Designing a nanobody against ribosomal protein L30e

The surface this nanobody covers on archaeal 50S ribosomal protein L30e spans helices, strands and loops, with hydrophobic side chains lying among lysines and acidic residues. No experimental measurements are involved: every structure and binding effect here is a computational prediction.

Target: MDISVKIKKAETNGNLIIGLNSVMVAVRQGNLSDVILSSNCPGNIRDDVTYTAKLSKVPVADFDGDSSDLGEICRKPFNISVLGLSEKKA

Starting nanobody: DVQLVESGGGLVQPGGSLRLSCAASESISDFYRLAWYRQGPGEQRELVAVISFLDLINYADSVKGRFTISRDNAKNMVYLLMSNLRPEDTAVYYCNRNPNAPWGQGTQVTVSS

Co-folded model of the target and the binder:
Amino acid sequence: MDISVKIKKAETNGNLIIGLNSVMVAVRQGNLSDVILSSNCPGNIRDDVTYTAKLSKVPVADFDGDSSDLGEICRKPFNISVLGLSEKKA
Amino acid sequence: DVQLVESGGGLVQPGGSLRLSCAASESISDFYRLAWYRQGPGEQRELVAVISFLDLINYADSVKGRFTISRDNAKNMVYLLMSNLRPEDTAVYYCNRNPNAPWGQGTQVTVSS
Repeated sequence: MDISVKIKKAETNGNLIIGLNSVMVAVRQGNLSDVILSSNCPGNIRDDVTYTAKLSKVPVADFDGDSSDLGEICRKPFNISVLGLSEKKA
Repeated sequence: DVQLVESGGGLVQPGGSLRLSCAASESISDFYRLAWYRQGPGEQRELVAVISFLDLINYADSVKGRFTISRDNAKNMVYLLMSNLRPEDTAVYYCNRNPNAPWGQGTQVTVSS
């Protein structure tokens, strides 16, 4: 399954968590399905996110595209280096 | 609400194998998270294995290399294949989407010589 297809589905359903700070909070809370990193995610950020996600057993995927590409798929007018997927519940 | 029903538990000797099954009352293809948990006697429930929306998998360190989680979306089933079982794996096993969703009755796995 193409990661891009799944990201677009999550965007449509309101299941994106965007940005380093929001994703790190969600990882620590344990209700996050996946973390996705852009190809140009800075190394220190990649290392911090990957370590934190490992502790919470949240899988981390590398997106085959840069932060501009990831922002475009998420339909945002800004670059995205760190993205989370989470099923939202009311 | 989706109902998840666990089965496949039993009594097995150390070193043995079991396959646990989790049957869903509706389609699981769009679930973001499917996981197995376990609770040993007098213990808190702990995460054993998880499969994510991207079909990525994580295991608890204590079971890594011995347990395999999988899903069959066509059959609405989640599985946990347990190999090289140890007495410490004795627990009631549960499948669930996340800790806040309703829990089923679980299935008892007992590893004893």

Numbering runs sequentially along each chain, not by an antibody scheme. At the start, the binder's CDR2 loop lies across target K6, D34 and P59, while CDR1 reaches toward target K9 and N15. All substitutions are in the binder, and each trial builds on the best design so far.

Trial 1. Q: Do Y to S at position 32 and L to V at position 54 tend to improve or spoil binding? A: They spoil predicted binding badly. Binder Y32, in CDR1, rests against target A10, L85 and their neighbours and hydrogen-bonds to N15. Binder L54, in CDR2, nestles against target K6, D34, I36 and L85. With both shortened, no reliable binding pose emerges. Lost packing is a likely cause, though neither substitution is tested alone.

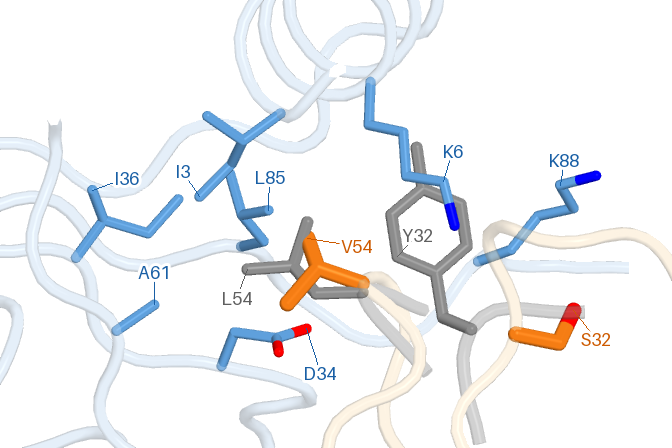
Positions 32 (Y to S) and 54 (L to V) near target K6, I36 and L85, with old side chains gray, new ones orange and target residues blue. The close-ups each come from a single predicted structure, whose polar contacts are dashed; only those that persist from model to model count as bonds in the text.

Trial 2. Q: Is a variant with Y to H at position 32, V to I at position 50 and R to Y at position 97 worse at binding? A: Yes, it is predicted to be worse. Binder H32 keeps the hydrogen bond to target N15 but misses A10 and L85. In CDR3, Y97 gives up the salt bridge to target E87 and touches A90, although binder R33 takes over that bridge. Binder position 50 only grazes target K57 either way. The smaller ring at 32 may be the cost.

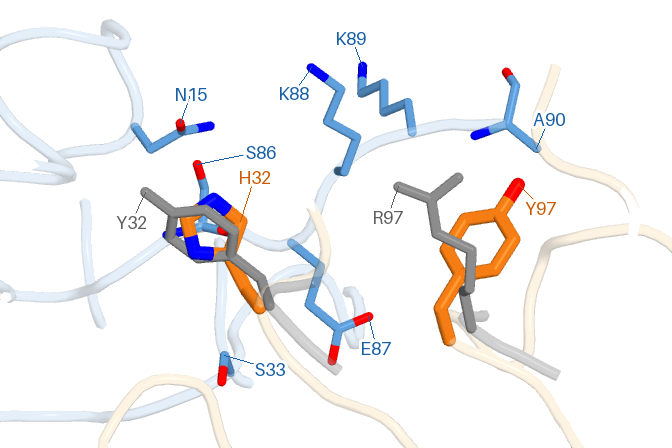
Positions 32 (Y to H) and 97 (R to Y) with target N15, E87 and A90.

Trial 3. Q: How would N to T at position 58 and R to N at position 97 change engagement with the target? A: Modelled engagement is about unchanged. Binder T58, in CDR2, still leans on target K57 but loses the hydrogen bond to its backbone, and neutral N97 cannot form a salt bridge with target E87. Both polar links appear dispensable.

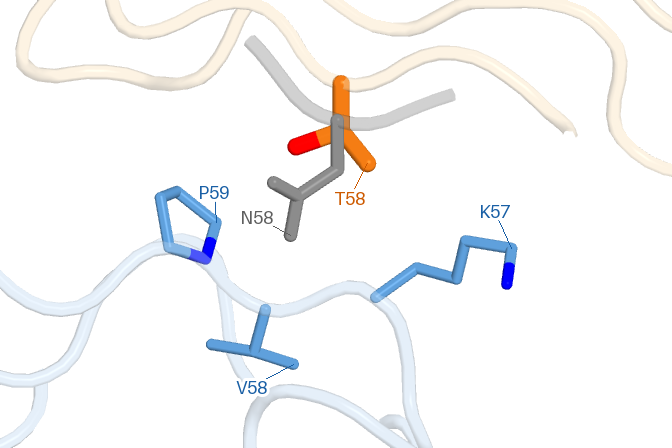
Position 58 (N to T) beside target K57, V58 and P59.

Trial 4. Q: How do F to W at position 53 and L to I at position 54 alter the interaction? A: The predicted interaction is diminished. The larger binder W53 reaches target K9, A10 and L85 but loses a backbone hydrogen bond to D34. Binder I54 trades target I36 and L85 for I3, and binder Y32 lets go of target N15. Despite new contacts elsewhere, the reshaped CDR2 seems to unsettle the original fit.

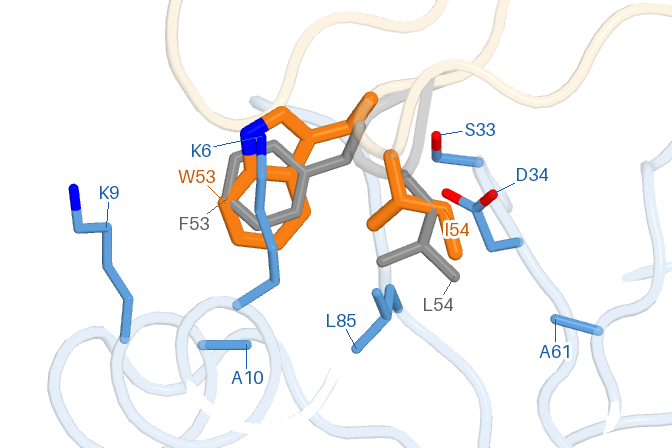
Positions 53 (F to W) and 54 (L to I) with target K6, D34 and L85.

Trial 5. Q: What happens to affinity with L to Y at position 54, D to E at position 55 and Y to F at position 59? A: Predicted affinity falls sharply. Originally, binder L54 sits against target I36 and L85, binder D55 pairs with target K6, and binder Y59 brushes target K57. The variant has no dependable pose, so contacts cannot tell us which substitution is responsible.

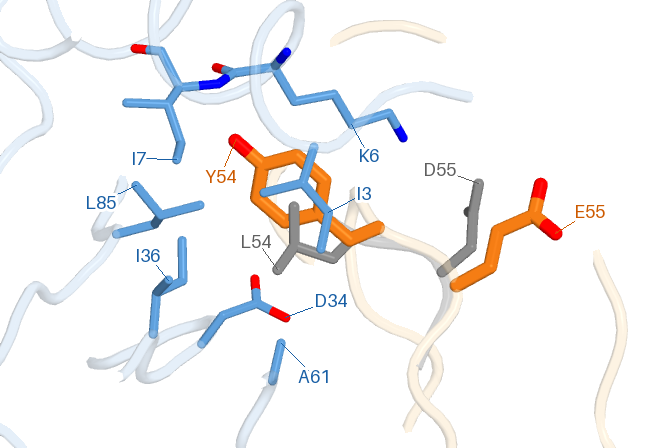
Positions 54 (L to Y) and 55 (D to E), overlaid on the earlier design's pose near target K6 and I36.

Trial 6. Q: Does L to Y at position 54, on its own, tend to improve or spoil binding? A: It severely spoils predicted binding. The leucine's fit against target K6, D34, I36 and L85 gives way to an uncertain pose. This substitution alone could account for trial 5, probably because a long, rigid ring is too big for the space.

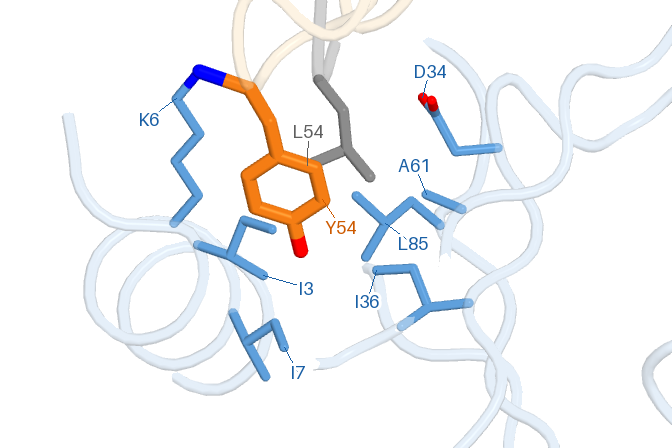
Position 54 (L to Y) among target K6, D34, I36 and L85.

Trial 7. Q: Is binding worse with Y to Q at position 32, I to V at position 57 and N to A at position 98? A: Yes, the model finds it worse. Binder Q32 merely skims target K88, abandoning tyrosine's contacts from A10 to E87, and binder N58 loses its hydrogen bond. Binder positions 57 and 98 have little or no target contact, so suspicion falls on the missing aromatic ring.

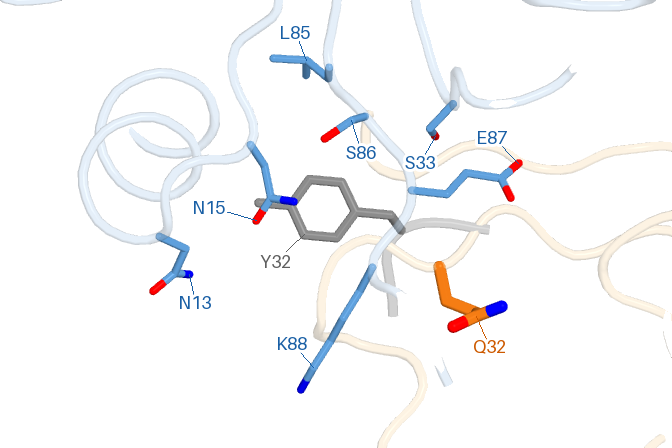
Position 32 (Y to Q) with target N15, L85 and K88.

Trial 8. Q: How would F to L at position 53 and L to S at position 54 change engagement? A: They greatly weaken predicted engagement. Binder F53 normally lies against target K6 and makes backbone hydrogen bonds to K6, S33 and D34. The variant finds no convincing pose, plausibly because it lacks that ring and because small, polar serine cannot cover target I36 and L85.

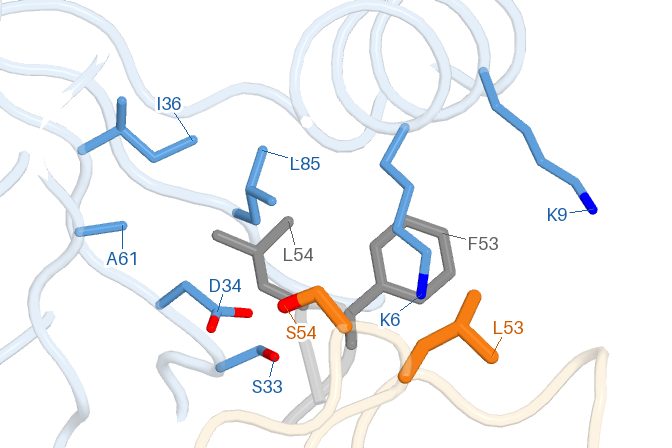
Positions 53 (F to L) and 54 (L to S), overlaid on the earlier design's pose near target K6, D34 and L85.

Trial 9. Q: How do N to V at position 58 and N to S at position 100 alter the interaction? A: The predicted interaction is enhanced, and both are carried forward. Binder V58 gives up the hydrogen bond to target K57's backbone but touches both K57 and P59. A nonpolar side chain may suit the proline ring and lysine's hydrocarbon stem. Binder position 100 makes no lasting contact, though an indirect contribution remains possible.

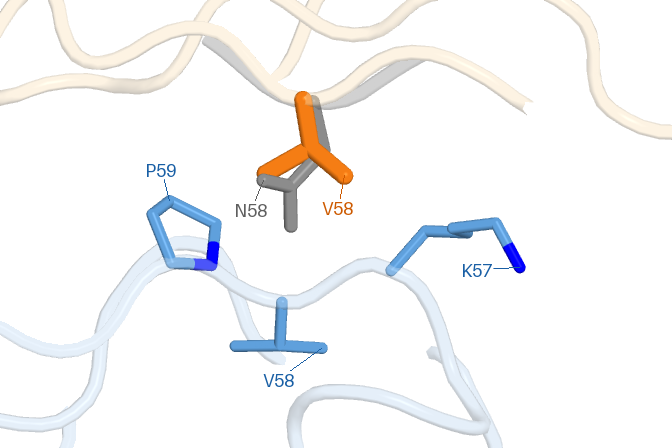
Position 58 (N to V) beside target K57, V58 and P59.

Trial 10. Q: What happens to affinity when L to Y at position 54 enters this updated design? A: Computed affinity drops steeply. Leucine's contacts with target I36 and L85 are again replaced by no trustworthy pose, so the retained substitutions do not make tyrosine tolerable.

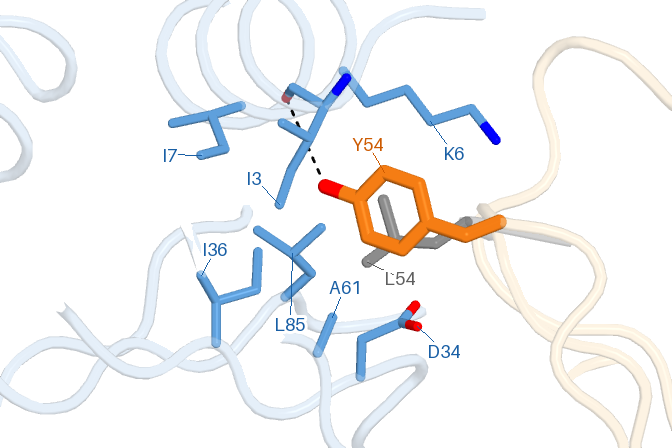
Position 54 (L to Y) with target K6, I36 and L85.

Trial 11. Q: Does D to I at position 55 tend to improve or spoil binding? A: In the prediction it seems to do neither. Binder I55 loses the salt bridge to target K6 and finds no steady partner. However, binder R71 no longer sits close to that lysine, and relief of this positive-to-positive repulsion may offset the loss.

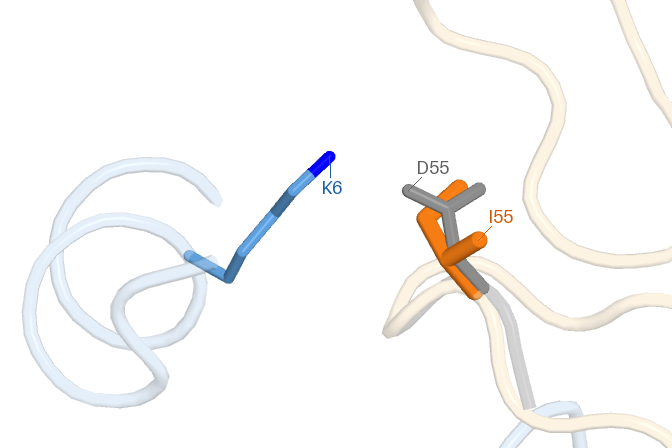
Position 55 (D to I) near target K6.

Trial 12. Q: Is the variant with F to R at position 31 worse than the best design so far? A: Yes, predicted binding is worse. Binder F31, in CDR1, only brushes target E87, whereas R31 lies against target K88, bringing like charges together. Neighbouring binder Y32 also loses target A10 and N15. Repulsion and a disturbed tyrosine could both contribute.

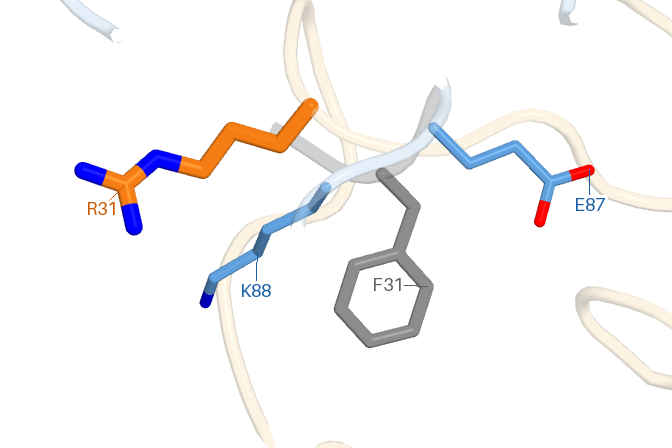
Position 31 (F to R) near target E87 and K88.

Trial 13. Q: How would V to E at position 50 change engagement? A: It leaves predicted engagement essentially unchanged. Neither side chain at this CDR2 position contacts the target steadily, so the new charge finds no salt bridge with target K57. Binder L47 slips off K57 while binder R33 meets target S33, with no evident net effect.

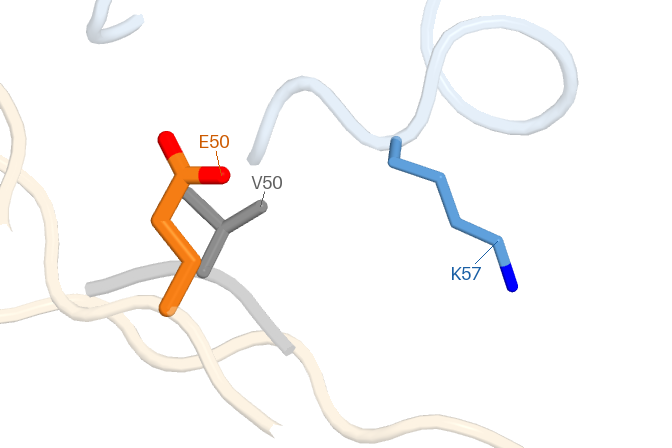
Position 50 (V to E) with target K57.

Trial 14. Q: How do Y to L at position 32, L to V at position 54 and S to M at position 100 alter the interaction? A: The modelled interaction is diminished. Binder L32 exchanges tyrosine's broad contacts for target K88, and V54 keeps target K6 and D34 but falls short of I36 and L85. Binder M100 stays out of contact. Thinner hydrophobic packing probably outweighs a new hydrogen bond between binder N98 and target E87.

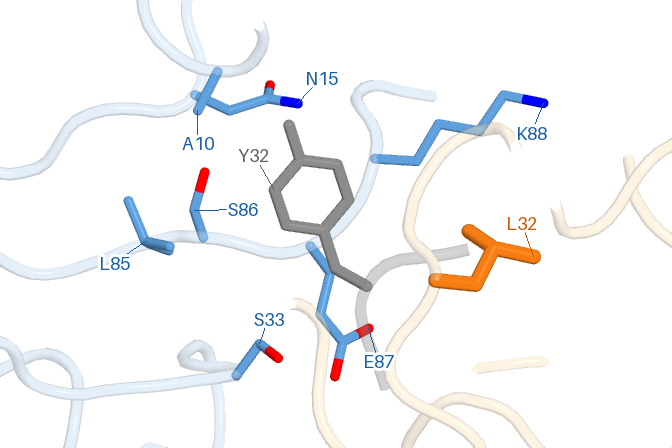
Position 32 (Y to L) with target A10, N15, L85 and K88.

Trial 15. Q: What happens to affinity with S to P at position 52 and F to S at position 53? A: Predicted affinity plunges. Binder S52 ordinarily hydrogen-bonds to target D34 and touches P59, but the variant has no credible pose. Proline cannot donate that bond and may distort CDR2, while serine at 53 removes the ring lying against target K6.

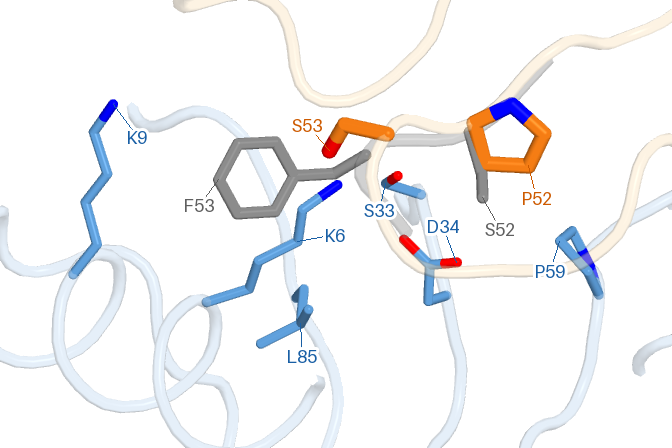
Positions 52 (S to P) and 53 (F to S), overlaid on the earlier design's pose near target K6, D34 and P59.

Trial 16. Q: Do D to G at position 30, F to I at position 31 and I to P at position 57 tend to improve or spoil binding? A: They improve predicted binding, and all are kept. Binder D30's salt bridge to target K9 disappears, G30 and I31 only graze target E87, and binder P57 has no steady contact. Binder R71 no longer crowds target K6, which may help, as might altered loop shapes, but the contacts do not clearly explain the gain.

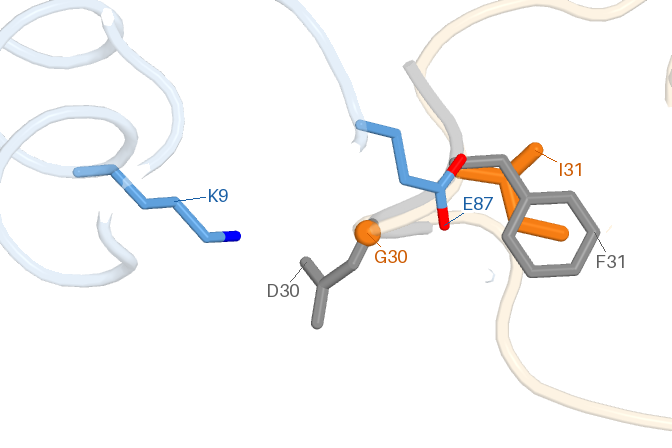
Positions 30 (D to G) and 31 (F to I) with target K9 and E87.

Trial 17. Q: Is the variant with D to E at position 55 worse at binding? A: No, it is predicted to be better, and the substitution stays. Binder E55 preserves the salt bridge to target K6, and binder F53 now also touches target L85. The longer side chain may let CDR2 settle more comfortably while holding the lysine.

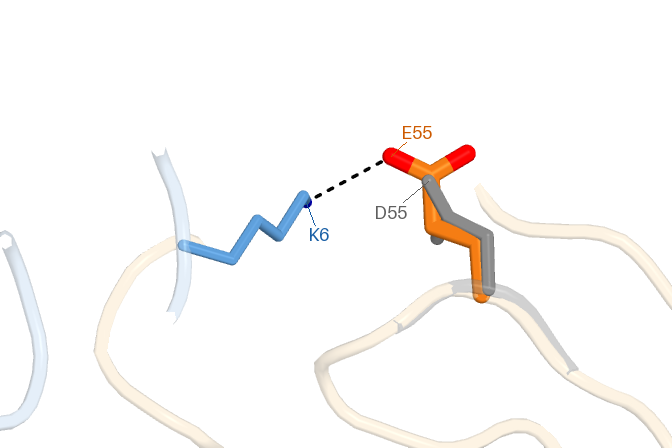
Position 55 (D to E) beside target K6.

The best design overall combines the substitutions from trials 9, 16 and 17. It is predicted to bind far better than the starting nanobody, with a confidently modelled interface.

Final nanobody: DVQLVESGGGLVQPGGSLRLSCAASESISGIYRLAWYRQGPGEQRELVAVISFLELPVYADSVKGRFTISRDNAKNMVYLLMSNLRPEDTAVYYCNRNPSAPWGQGTQVTVSS

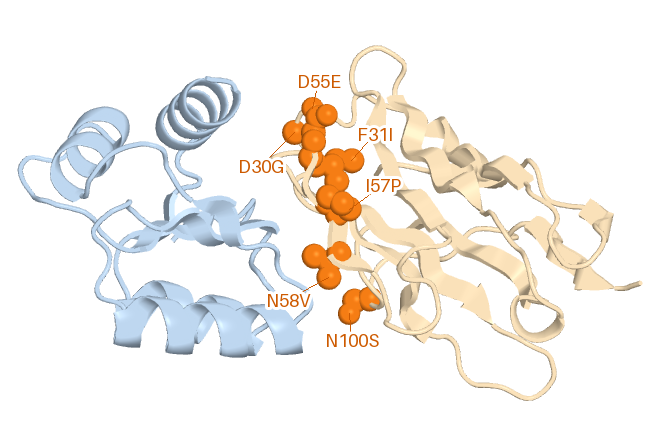
The final complex, with the target pale blue, the binder pale orange and side chains that differ from the start as orange spheres.

What does this target want? The predictions favor tyrosine at binder position 32, whose ring spans target A10 and L85 while it hydrogen-bonds to N15, and leucine at 54, fitted against target I36 and L85. They also favor keeping binder S52 as a hydrogen-bond donor to target D34 and F53 as a ring against target K6. Every variant altering these positions fares worse, although most carry several substitutions.

Around that core, the predictions favor glutamate at binder position 55 for target K6 and, more tentatively, valine at 58 for target K57 and P59. The salt bridges from binder positions 30 and 97 appear optional. Avoid tyrosine at 54 and arginine at 31, next to target K88, and be wary of shrinking the side chains at 32, 53 and 54.